# Nanobody variants against a TfoX C-terminal domain

The surface covered by this nanobody (VHH) lay on a TfoX C-terminal domain-containing protein and was almost entirely helical. It combined the last helical stretch of the chain with segments nearer the middle, presenting a mixture of charged, polar and hydrophobic side chains.

Target sequence, possibly a single domain of the protein: MDRLSKLPNIGKVLEEKLIDAGVKNADELKVIGSKEAFIKIKNIDDTSCYNMLCALEGAIQGVRWHELSQDIKQDLKFFFQSLK

Starting nanobody: DVQLVESGGGLVQAGGSLRLSCAASGFTFNDYIMYWGRQAPGKGREWVSGIVGWLDRIAYASSVKGRFTISRDNAKNTLYLQMNNLKPEDTALYYCARADHSRGGSPYYYRIHWGQGTQVTVSS

Predicted starting complex, target first:
Amino acid sequence: MDRLSKLPNIGKVLEEKLIDAGVKNADELKVIGSKEAFIKIKNIDDTSCYNMLCALEGAIQGVRWHELSQDIKQDLKFFFQSLK
Amino acid sequence: DVQLVESGGGLVQAGGSLRLSCAASGFTFNDYIMYWGRQAPGKGREWVSGIVGWLDRIAYASSVKGRFTISRDNAKNTLYLQMNNLKPEDTALYYCARADHSRGGSPYYYRIHWGQGTQVTVSS
């Protein structure tokens, strides 16, 4: 029920992208995860990028994206590269 | 428990071919993201290729596209990397990896699982 913009890393622009992709609130984002949310955005938005994927994961973990562990960043980087 | 065991590495002359295998156990292979990565001495890990299993999506790093082919055999729970036209710069420890999948699951606990690796050495 909490708004997406209450999460770290999610400003108005990313919130609008998530809502347009069918991810309506913070609880839905946490359930589906960063990878699935990113896929949903990428399907409707050609400008999706690695930094956006990191922002989504940080939002779910409750941290700023640059505070994500190196292992998580590596996983997200490999995932992003696998979607090209 | 998750186990990834790579094999098929070795010494090969430039222009040669090798086929790497990654035998996976401890999980349902086709529901995960599978990668091949490599690490040359003194360098960081480099993504080589990947399969996002539920999307039927395959991708390659630009440095290997057209020379390497990733494939999988779900019945044998095995991932493959066919490497053709090998170059000295392909020399590295090659490892497969499984990325945890969060489709309908818990997104808070995923991490990447790495195999031990198999050495590929390409002589000029």
């Amino acid at each position: 029920m909490d708004r997406l913009s209450k999460l770290p890393n999610i400003g108005k622009v990313l919130e609008e992208k998530l809502i347009d992709a069918g991810v309506k609130n913070a609880d839905e984002l946490k359930v589906i995860g960063s990878k699935e949310a990113f896929i949903k955005i990428k399907n409707i938005d050609d400008t999706s990028c690695y930094n956006m994927l990191c922002a989504l994961e940080g939002a779910i973990q409750g941290v700023r994206w640059h505070e994500l562990s190196q292992d998580i960043k590596q996983d997200l980087k490999f995932f992003f590269q696998s979607l090209k | 428990d998750v186990q990834l065991v790579e094999s098929g590495g070795g010494l090969v002359q430039a222009g040669g071919s090798l086929r790497l295998s990654c035998a996976a156990s401890g999980f349902t292979f086709n529901d995960y993201i599978m990668y091949w990565g490599r690490q040359a001495p003194g360098k960081g890990r480099e993504w080589v290729s990947g399969i996002v299993g539920w999307l039927d999506r395959i991708a390659y790093a630009s440095s290997v596209k057209g020379r390497f082919t990733i494939s999988r055999d779900n019945a044998k729970n095995t991932l493959y990397l066919q490497m053709n036209n090998l170059k000295p710069e392909d020399t590295a420890l090659y490892y497969c990896a499984r990325a945890d999948h969060s489709r309908g699951g818990s997104p808070y606990y995923y991490r990447i699982h790495w195999g031990q690796g198999t050495q590929v050495t390409v002589s000029s």

All structures and binding outcomes here were predicted, with no affinity measurements behind them. Residues were numbered sequentially along each chain, without an antibody numbering scheme. Each mutant was made from, and compared with, the parent sequence, meaning the best design up to that point. Mutations were always in the binder, which at the start could not be placed on the target with confidence.

## CDR3 position 110 and the CDR1 and CDR2 side chains

The first mutant, W54K with Y110E, scored below the starting sequence in the prediction. It exchanged aromatic residues in CDR2 and CDR3 for charged ones. Neither design had a reliable pose, so contacts could not explain the difference.

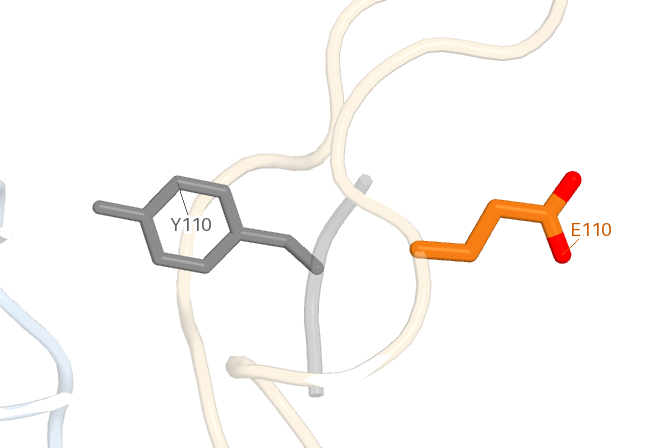
Y110E with the old binder laid onto the new pose, old side chain in gray and new in orange; target residues, blue in the close-ups, were too distant to draw here. In every panel, a dashed line is a polar contact in that particular model; only those that persist from model to model count as bonds in the text.

With Y110T and R111L, predicted binding was stronger, and this mutant became the parent sequence. A defined pose appeared, in which binder Thr110 hydrogen-bonded to target Lys35 and Glu57, also engaged Glu57 through its backbone, and rested against target Ile72. Threonine's hydroxyl and methyl groups plausibly suited this mixed polar and nonpolar site. Binder Leu111 made no consistent contact, although an indirect contribution could not be excluded.

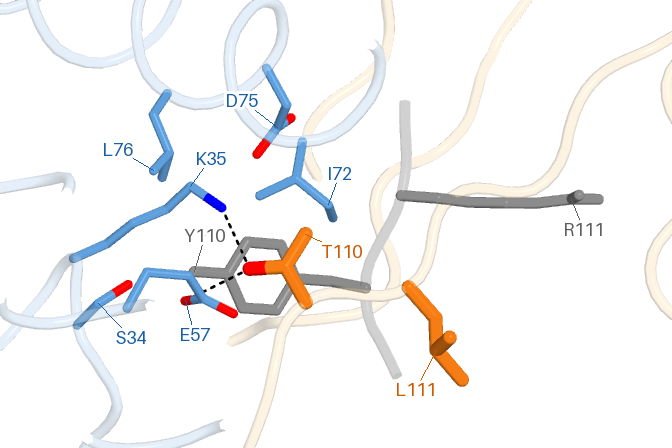
Y110T and R111L with target Ser34, Lys35, Glu57, Ile72, Asp75 and Leu76.

The I33L and T110P mutant came out behind in the prediction and was dropped. In CDR1, Ile33 had lain against target Lys35 and Phe78, whereas leucine met Phe78 and Phe79. Proline, lacking both a hydroxyl and a backbone NH, kept none of Thr110's contacts, a likely source of the decline. Binder Tyr35 gained contact with target Phe78, while binder Tyr108 left target Lys30.

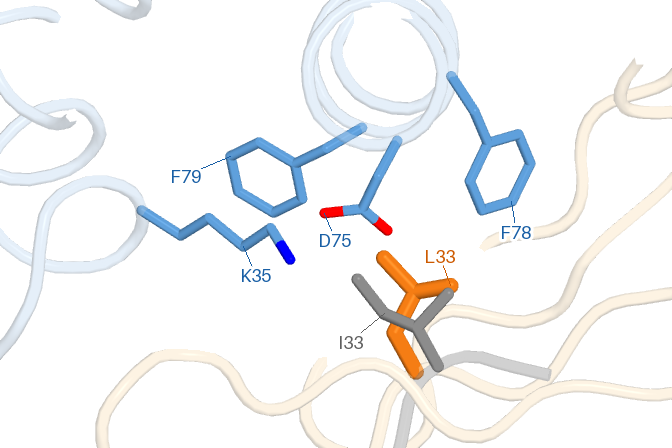
I33L beside target Lys35, Asp75, Phe78 and Phe79.

Y35N together with T110S made the modelled interaction far weaker. In the parent, binder Tyr35 had leaned on target Asp75 and Thr110 had bridged target Lys35 and Glu57, but the mutant could not be reliably positioned. Asparagine removed the aromatic ring, and serine kept threonine's hydroxyl without its methyl group. Either loss could have mattered.

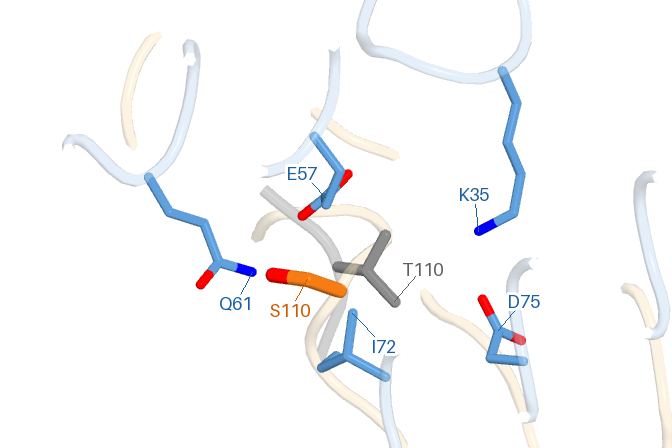
T110S laid onto the parent's pose, with target Lys35, Glu57, Gln61, Ile72 and Asp75.

## CDR2 and the target's C-terminal helix

For I51S and R57N, both in CDR2, predicted binding was weaker. Binder Ile51 had only grazed target Phe78, and serine made no lasting contact. Asn57 preserved arginine's packing against target Ser82 and the hydrogen bond to its backbone. Farther away, binder Thr110 lost its bond to target Lys35, suggesting an indirect cost.

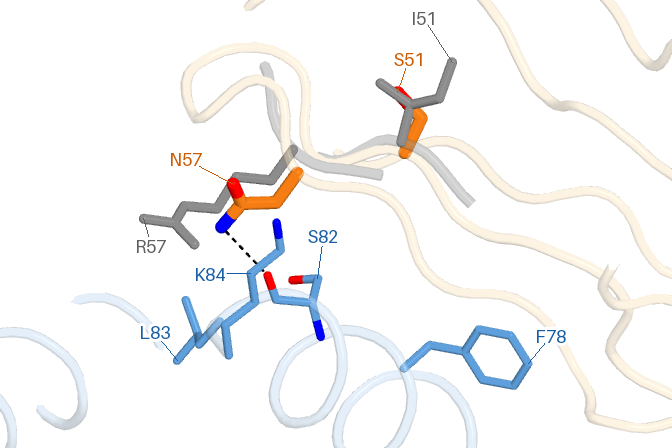
R57N and I51S near target Phe78, Ser82, Leu83 and Lys84.

Pairing R57N with G104V also scored below the parent sequence. Asn57 again held target Ser82, while valine in CDR3 gave up Gly104's faint contact with target Val31. Binder Tyr35 gained hydrogen bonding to target Asp75 and contact with Phe78. That apparently did not compensate for binder Ile33 and Val52 leaving Phe78, and Thr110 losing its bond to target Lys35.

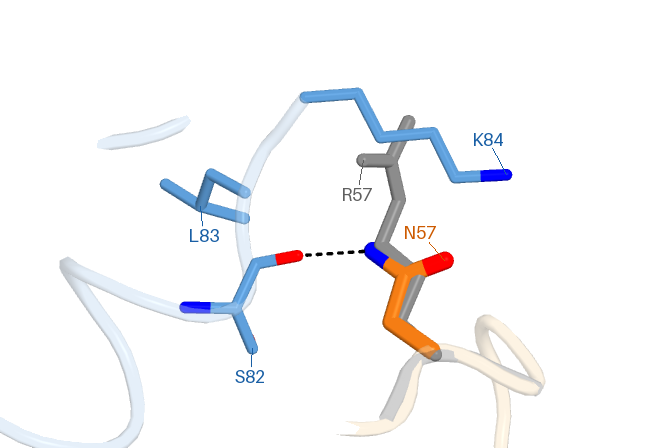
R57N beside target Ser82, Leu83 and Lys84.

The mutant carrying Y35D and W54N came out far behind in the prediction, with no dependable pose. Binder Tyr35 had contacted target Asp75, and Trp54 had hydrogen-bonded to target Glu36. Both replacements were much smaller, and an aspartate close to Asp75 may have added charge repulsion.

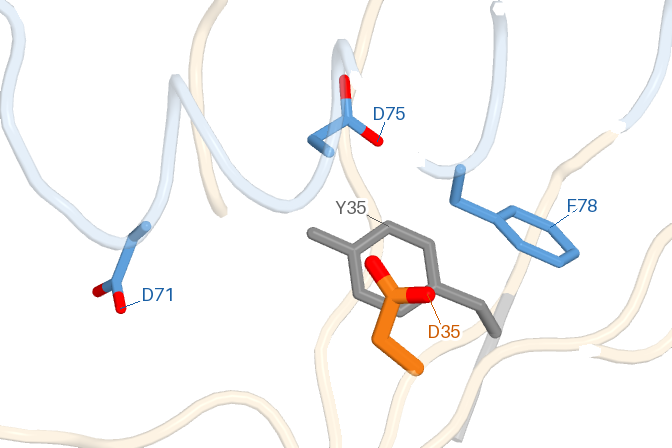
Y35D with target Asp71, Asp75 and Phe78.

## CDR3 and the surface around target Lys35 and Gln61

Y109R with L111K weakened the modelled interaction. Binder Tyr109 had rested on target Gln61, and arginine found no stable partner in its place. Position 111 stayed out of regular contact as either leucine or lysine. The pair thus seemed to trade an aromatic contact for positive charges that the target did not use.

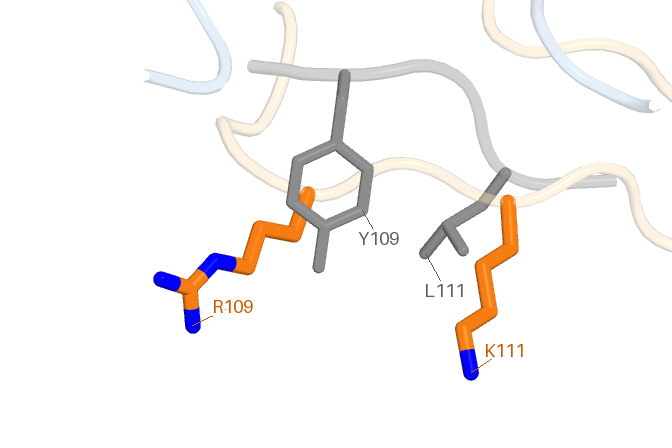
Y109R and L111K with the old binder laid onto the new pose, and no target residue near enough to draw.

Under H101D and Y109E, predicted binding was far weaker and the pose became uncertain. Binder His101 had brushed target Lys35, so an acid there might have formed a salt bridge, but none could be established. Removing the Tyr109 ring from target Gln61, or adding negative charge to a loop that bound target Glu57, may have been responsible.

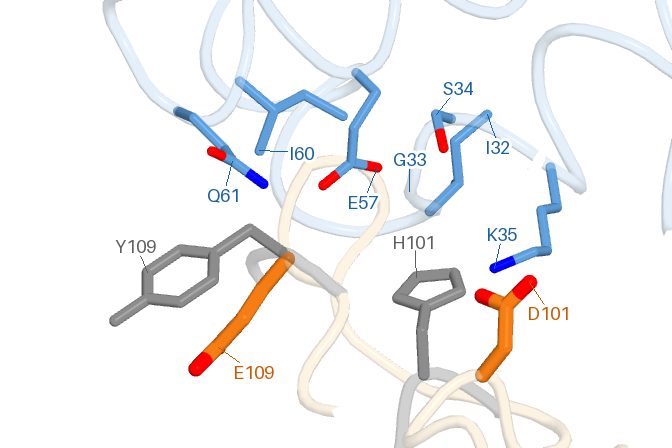
H101D and Y109E laid onto the parent's pose, with target residues including Lys35, Glu57, Ile60 and Gln61.

G50I plus Y108Q scored far below the parent sequence, and no trustworthy placement remained. Gly50 in CDR2 had sat just within reach of target Phe78, where a branched side chain may have lacked room. Binder Tyr108 had lain against target Lys30. Crowding at one site could not be separated from loss of the ring at the other.

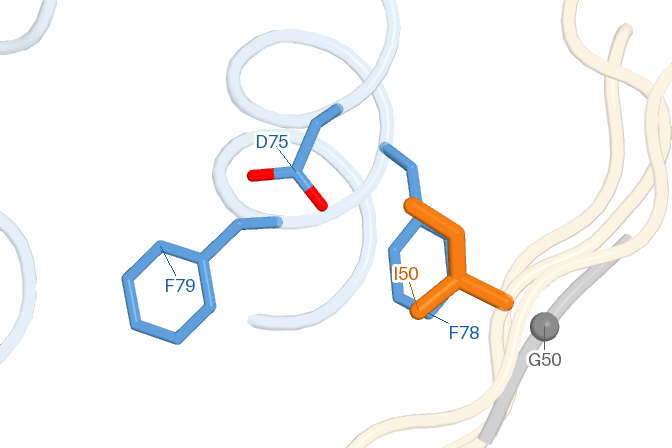
G50I laid onto the parent's pose, beside target Asp75, Phe78 and Phe79.

The combination of H101E and T110S left the modelled interaction far weaker, again without a clear pose. Both original residues had reached target Lys35, His101 lightly and Thr110 by a hydrogen bond. An acid at 101 and serine at 110 had each appeared in an earlier poor mutant, but neither was tested alone. The parent sequence still carried only Y110T and R111L.

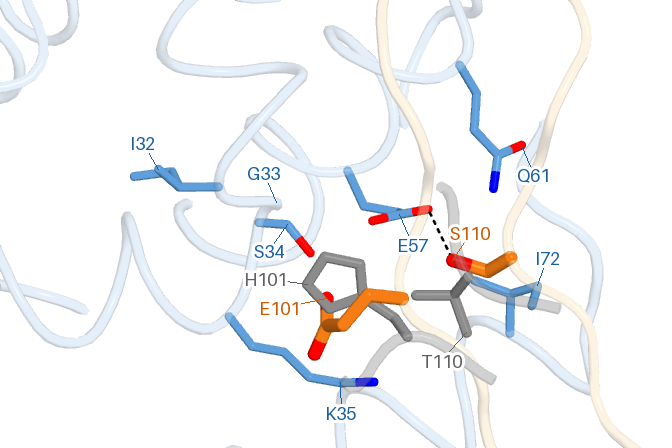
T110S and H101E among target residues including Ser34, Lys35, Glu57 and Ile72.

## CDR1 at target Asp75 and Phe78, and CDR3 at target Lys30

I33M with Y108G came out ahead in the prediction, and both mutations were carried forward. Binder Met33 kept isoleucine's contacts with target Lys35 and Phe78 and extended to Phe79, as a longer, flexible side chain can among aromatic rings. Nearby, binder Tyr35 gained a hydrogen bond to target Asp75 and packing against Phe78. Gly108 replaced tyrosine's contact on target Lys30 with glancing approaches to Lys30, Gly33, Ser34 and Ile60. The contacts pointed toward CDR1 as the source of the gain, without isolating it.

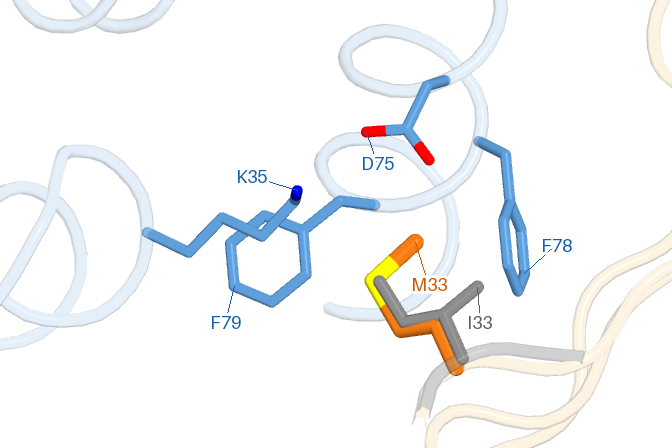
I33M with target Lys35, Asp75, Phe78 and Phe79.

When R57N and G108Q were introduced, predicted binding was far weaker than for the new parent. Asn57 still held target Ser82, but Gln108 lost glycine's light contacts. Binder framework residue Trp47 moved from target Lys77 and Gln81 to Asp71, and binder Val52 left target Phe78. These distant changes suggested that the nanobody sat differently along the helix.

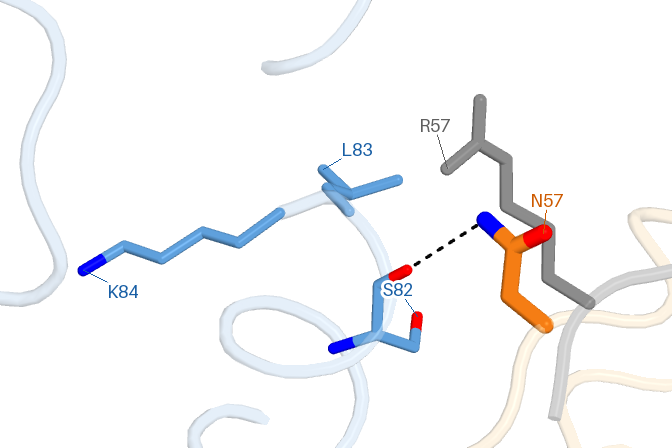
R57N next to target Ser82, Leu83 and Lys84.

The Y35G and W54I mutant fell far behind in the prediction and had no well-defined pose. Glycine removed the side chain that had hydrogen-bonded to target Asp75 and pressed against Asp75 and Phe78. Isoleucine, though hydrophobic, lacked the ring NH with which binder Trp54 could bond to target Glu36. The parent sequence was retained.

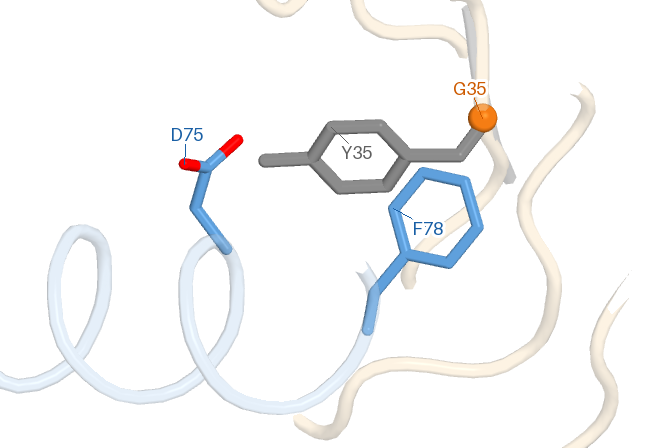
Y35G laid onto the parent's pose, with target Asp75 and Phe78.

With A99S and G108Y, the modelled interaction got stronger, and this mutant took over as the parent sequence. In CDR3, Ala99 had only skimmed target Asp75, whereas serine hydrogen-bonded to it, supplying a donor to the carboxylate with little added bulk. The restored binder Tyr108 again lay against target Lys30, whose long aliphatic stem offers a surface for a ring. Either mutation, or both, could have helped.

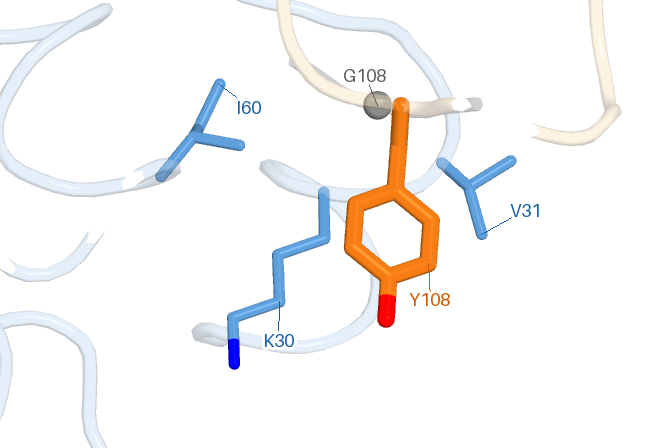
G108Y near target Lys30, Val31 and Ile60.

Y35V and Y108W together scored far below that parent. Val35 kept none of tyrosine's contacts with target Asp75 and Phe78, and Trp108 did not hold target Lys30. The pose shifted, with binder Met33 leaving target Lys35 and binder Trp47 leaving target Lys77 and Gln81. Valine was probably too short and lacked a hydroxyl, while tryptophan may have been too bulky.

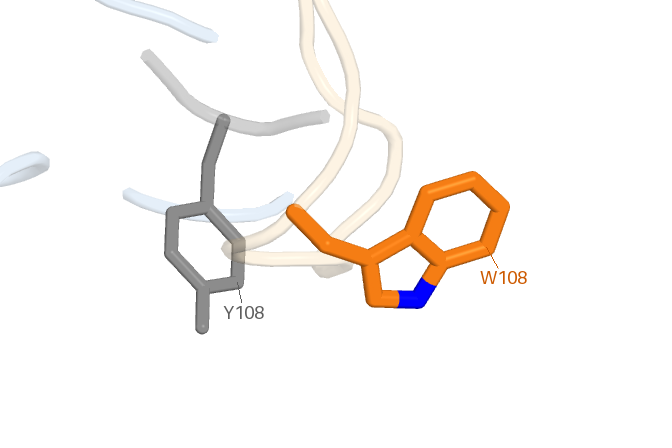
Y108W with the old binder laid onto the new pose, and no target residue within drawing distance.

For M33I with I112L, predicted binding was far weaker, and the mutations were discarded. Ile33 still reached target Lys35, Phe78 and Phe79, but missed the Asp75 contact that methionine made in this parent. In CDR3, Leu112 met target Asp71, Ile72 and Asp75, as isoleucine had. These local differences hardly explained so large a drop. Indirect effects may have contributed, since binder Tyr35 lost its bond to Asp75 and its contact with Phe78, and binder Leu55 left target Ile39.

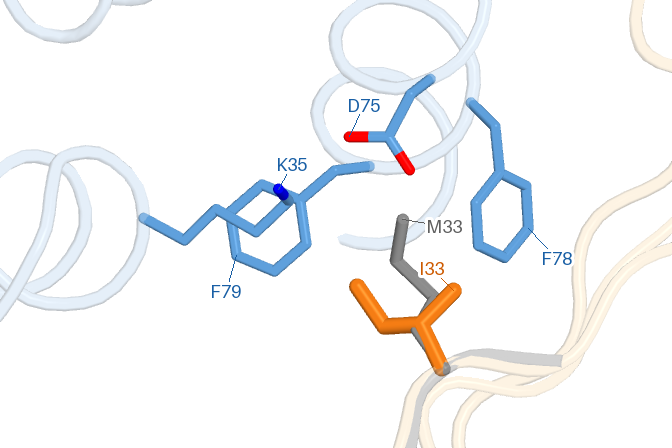
M33I beside target Lys35, Asp75, Phe78 and Phe79.

## The whole interface

The best design was the A99S and G108Y mutant, which differed from the start by I33M, A99S, Y110T and R111L. It came out far ahead of the start in the prediction and had a confidently modelled interface.

Final nanobody: DVQLVESGGGLVQAGGSLRLSCAASGFTFNDYMMYWGRQAPGKGREWVSGIVGWLDRIAYASSVKGRFTISRDNAKNTLYLQMNNLKPEDTALYYCARSDHSRGGSPYYTLIHWGQGTQVTVSS

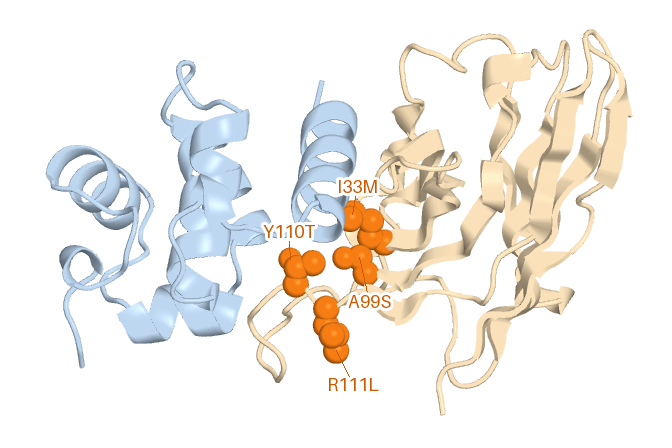
The whole final complex, with the target in pale blue, the binder in pale orange and side chains that differ from the start as orange spheres.

The predictions favored hydrophobic cover over target Phe78 and Phe79, supplied by a flexible Met33 along with binder Trp47, Val52, Trp54, Leu55 and Ala59. Beside that patch, they favored neutral hydrogen-bonding side chains facing the target's charges: Tyr35 and a small Ser99 at target Asp75, Trp54 at target Glu36, and Thr110 at target Lys35 and Glu57. Binder Ile112 added packing around target Ile72. Toward the edges, binder Arg45 formed a salt bridge with target Asp71, Arg57 held target Ser82, and Tyr108 covered target Lys30, although glycine at 108 was tolerated.

The predictions disfavored every mutant that replaced binder Tyr35, Trp54, Arg57 or Tyr109, or that exchanged Thr110 for serine or proline. They also went against those with an acid at 101, isoleucine at 50, or glutamine or tryptophan at 108. Because mutations came in pairs, these cautions applied to combinations more firmly than to single residues. Overall, the computed preference was for close packing on the target's phenylalanines, bordered by well-placed hydroxyl groups, with no added charge in CDR3.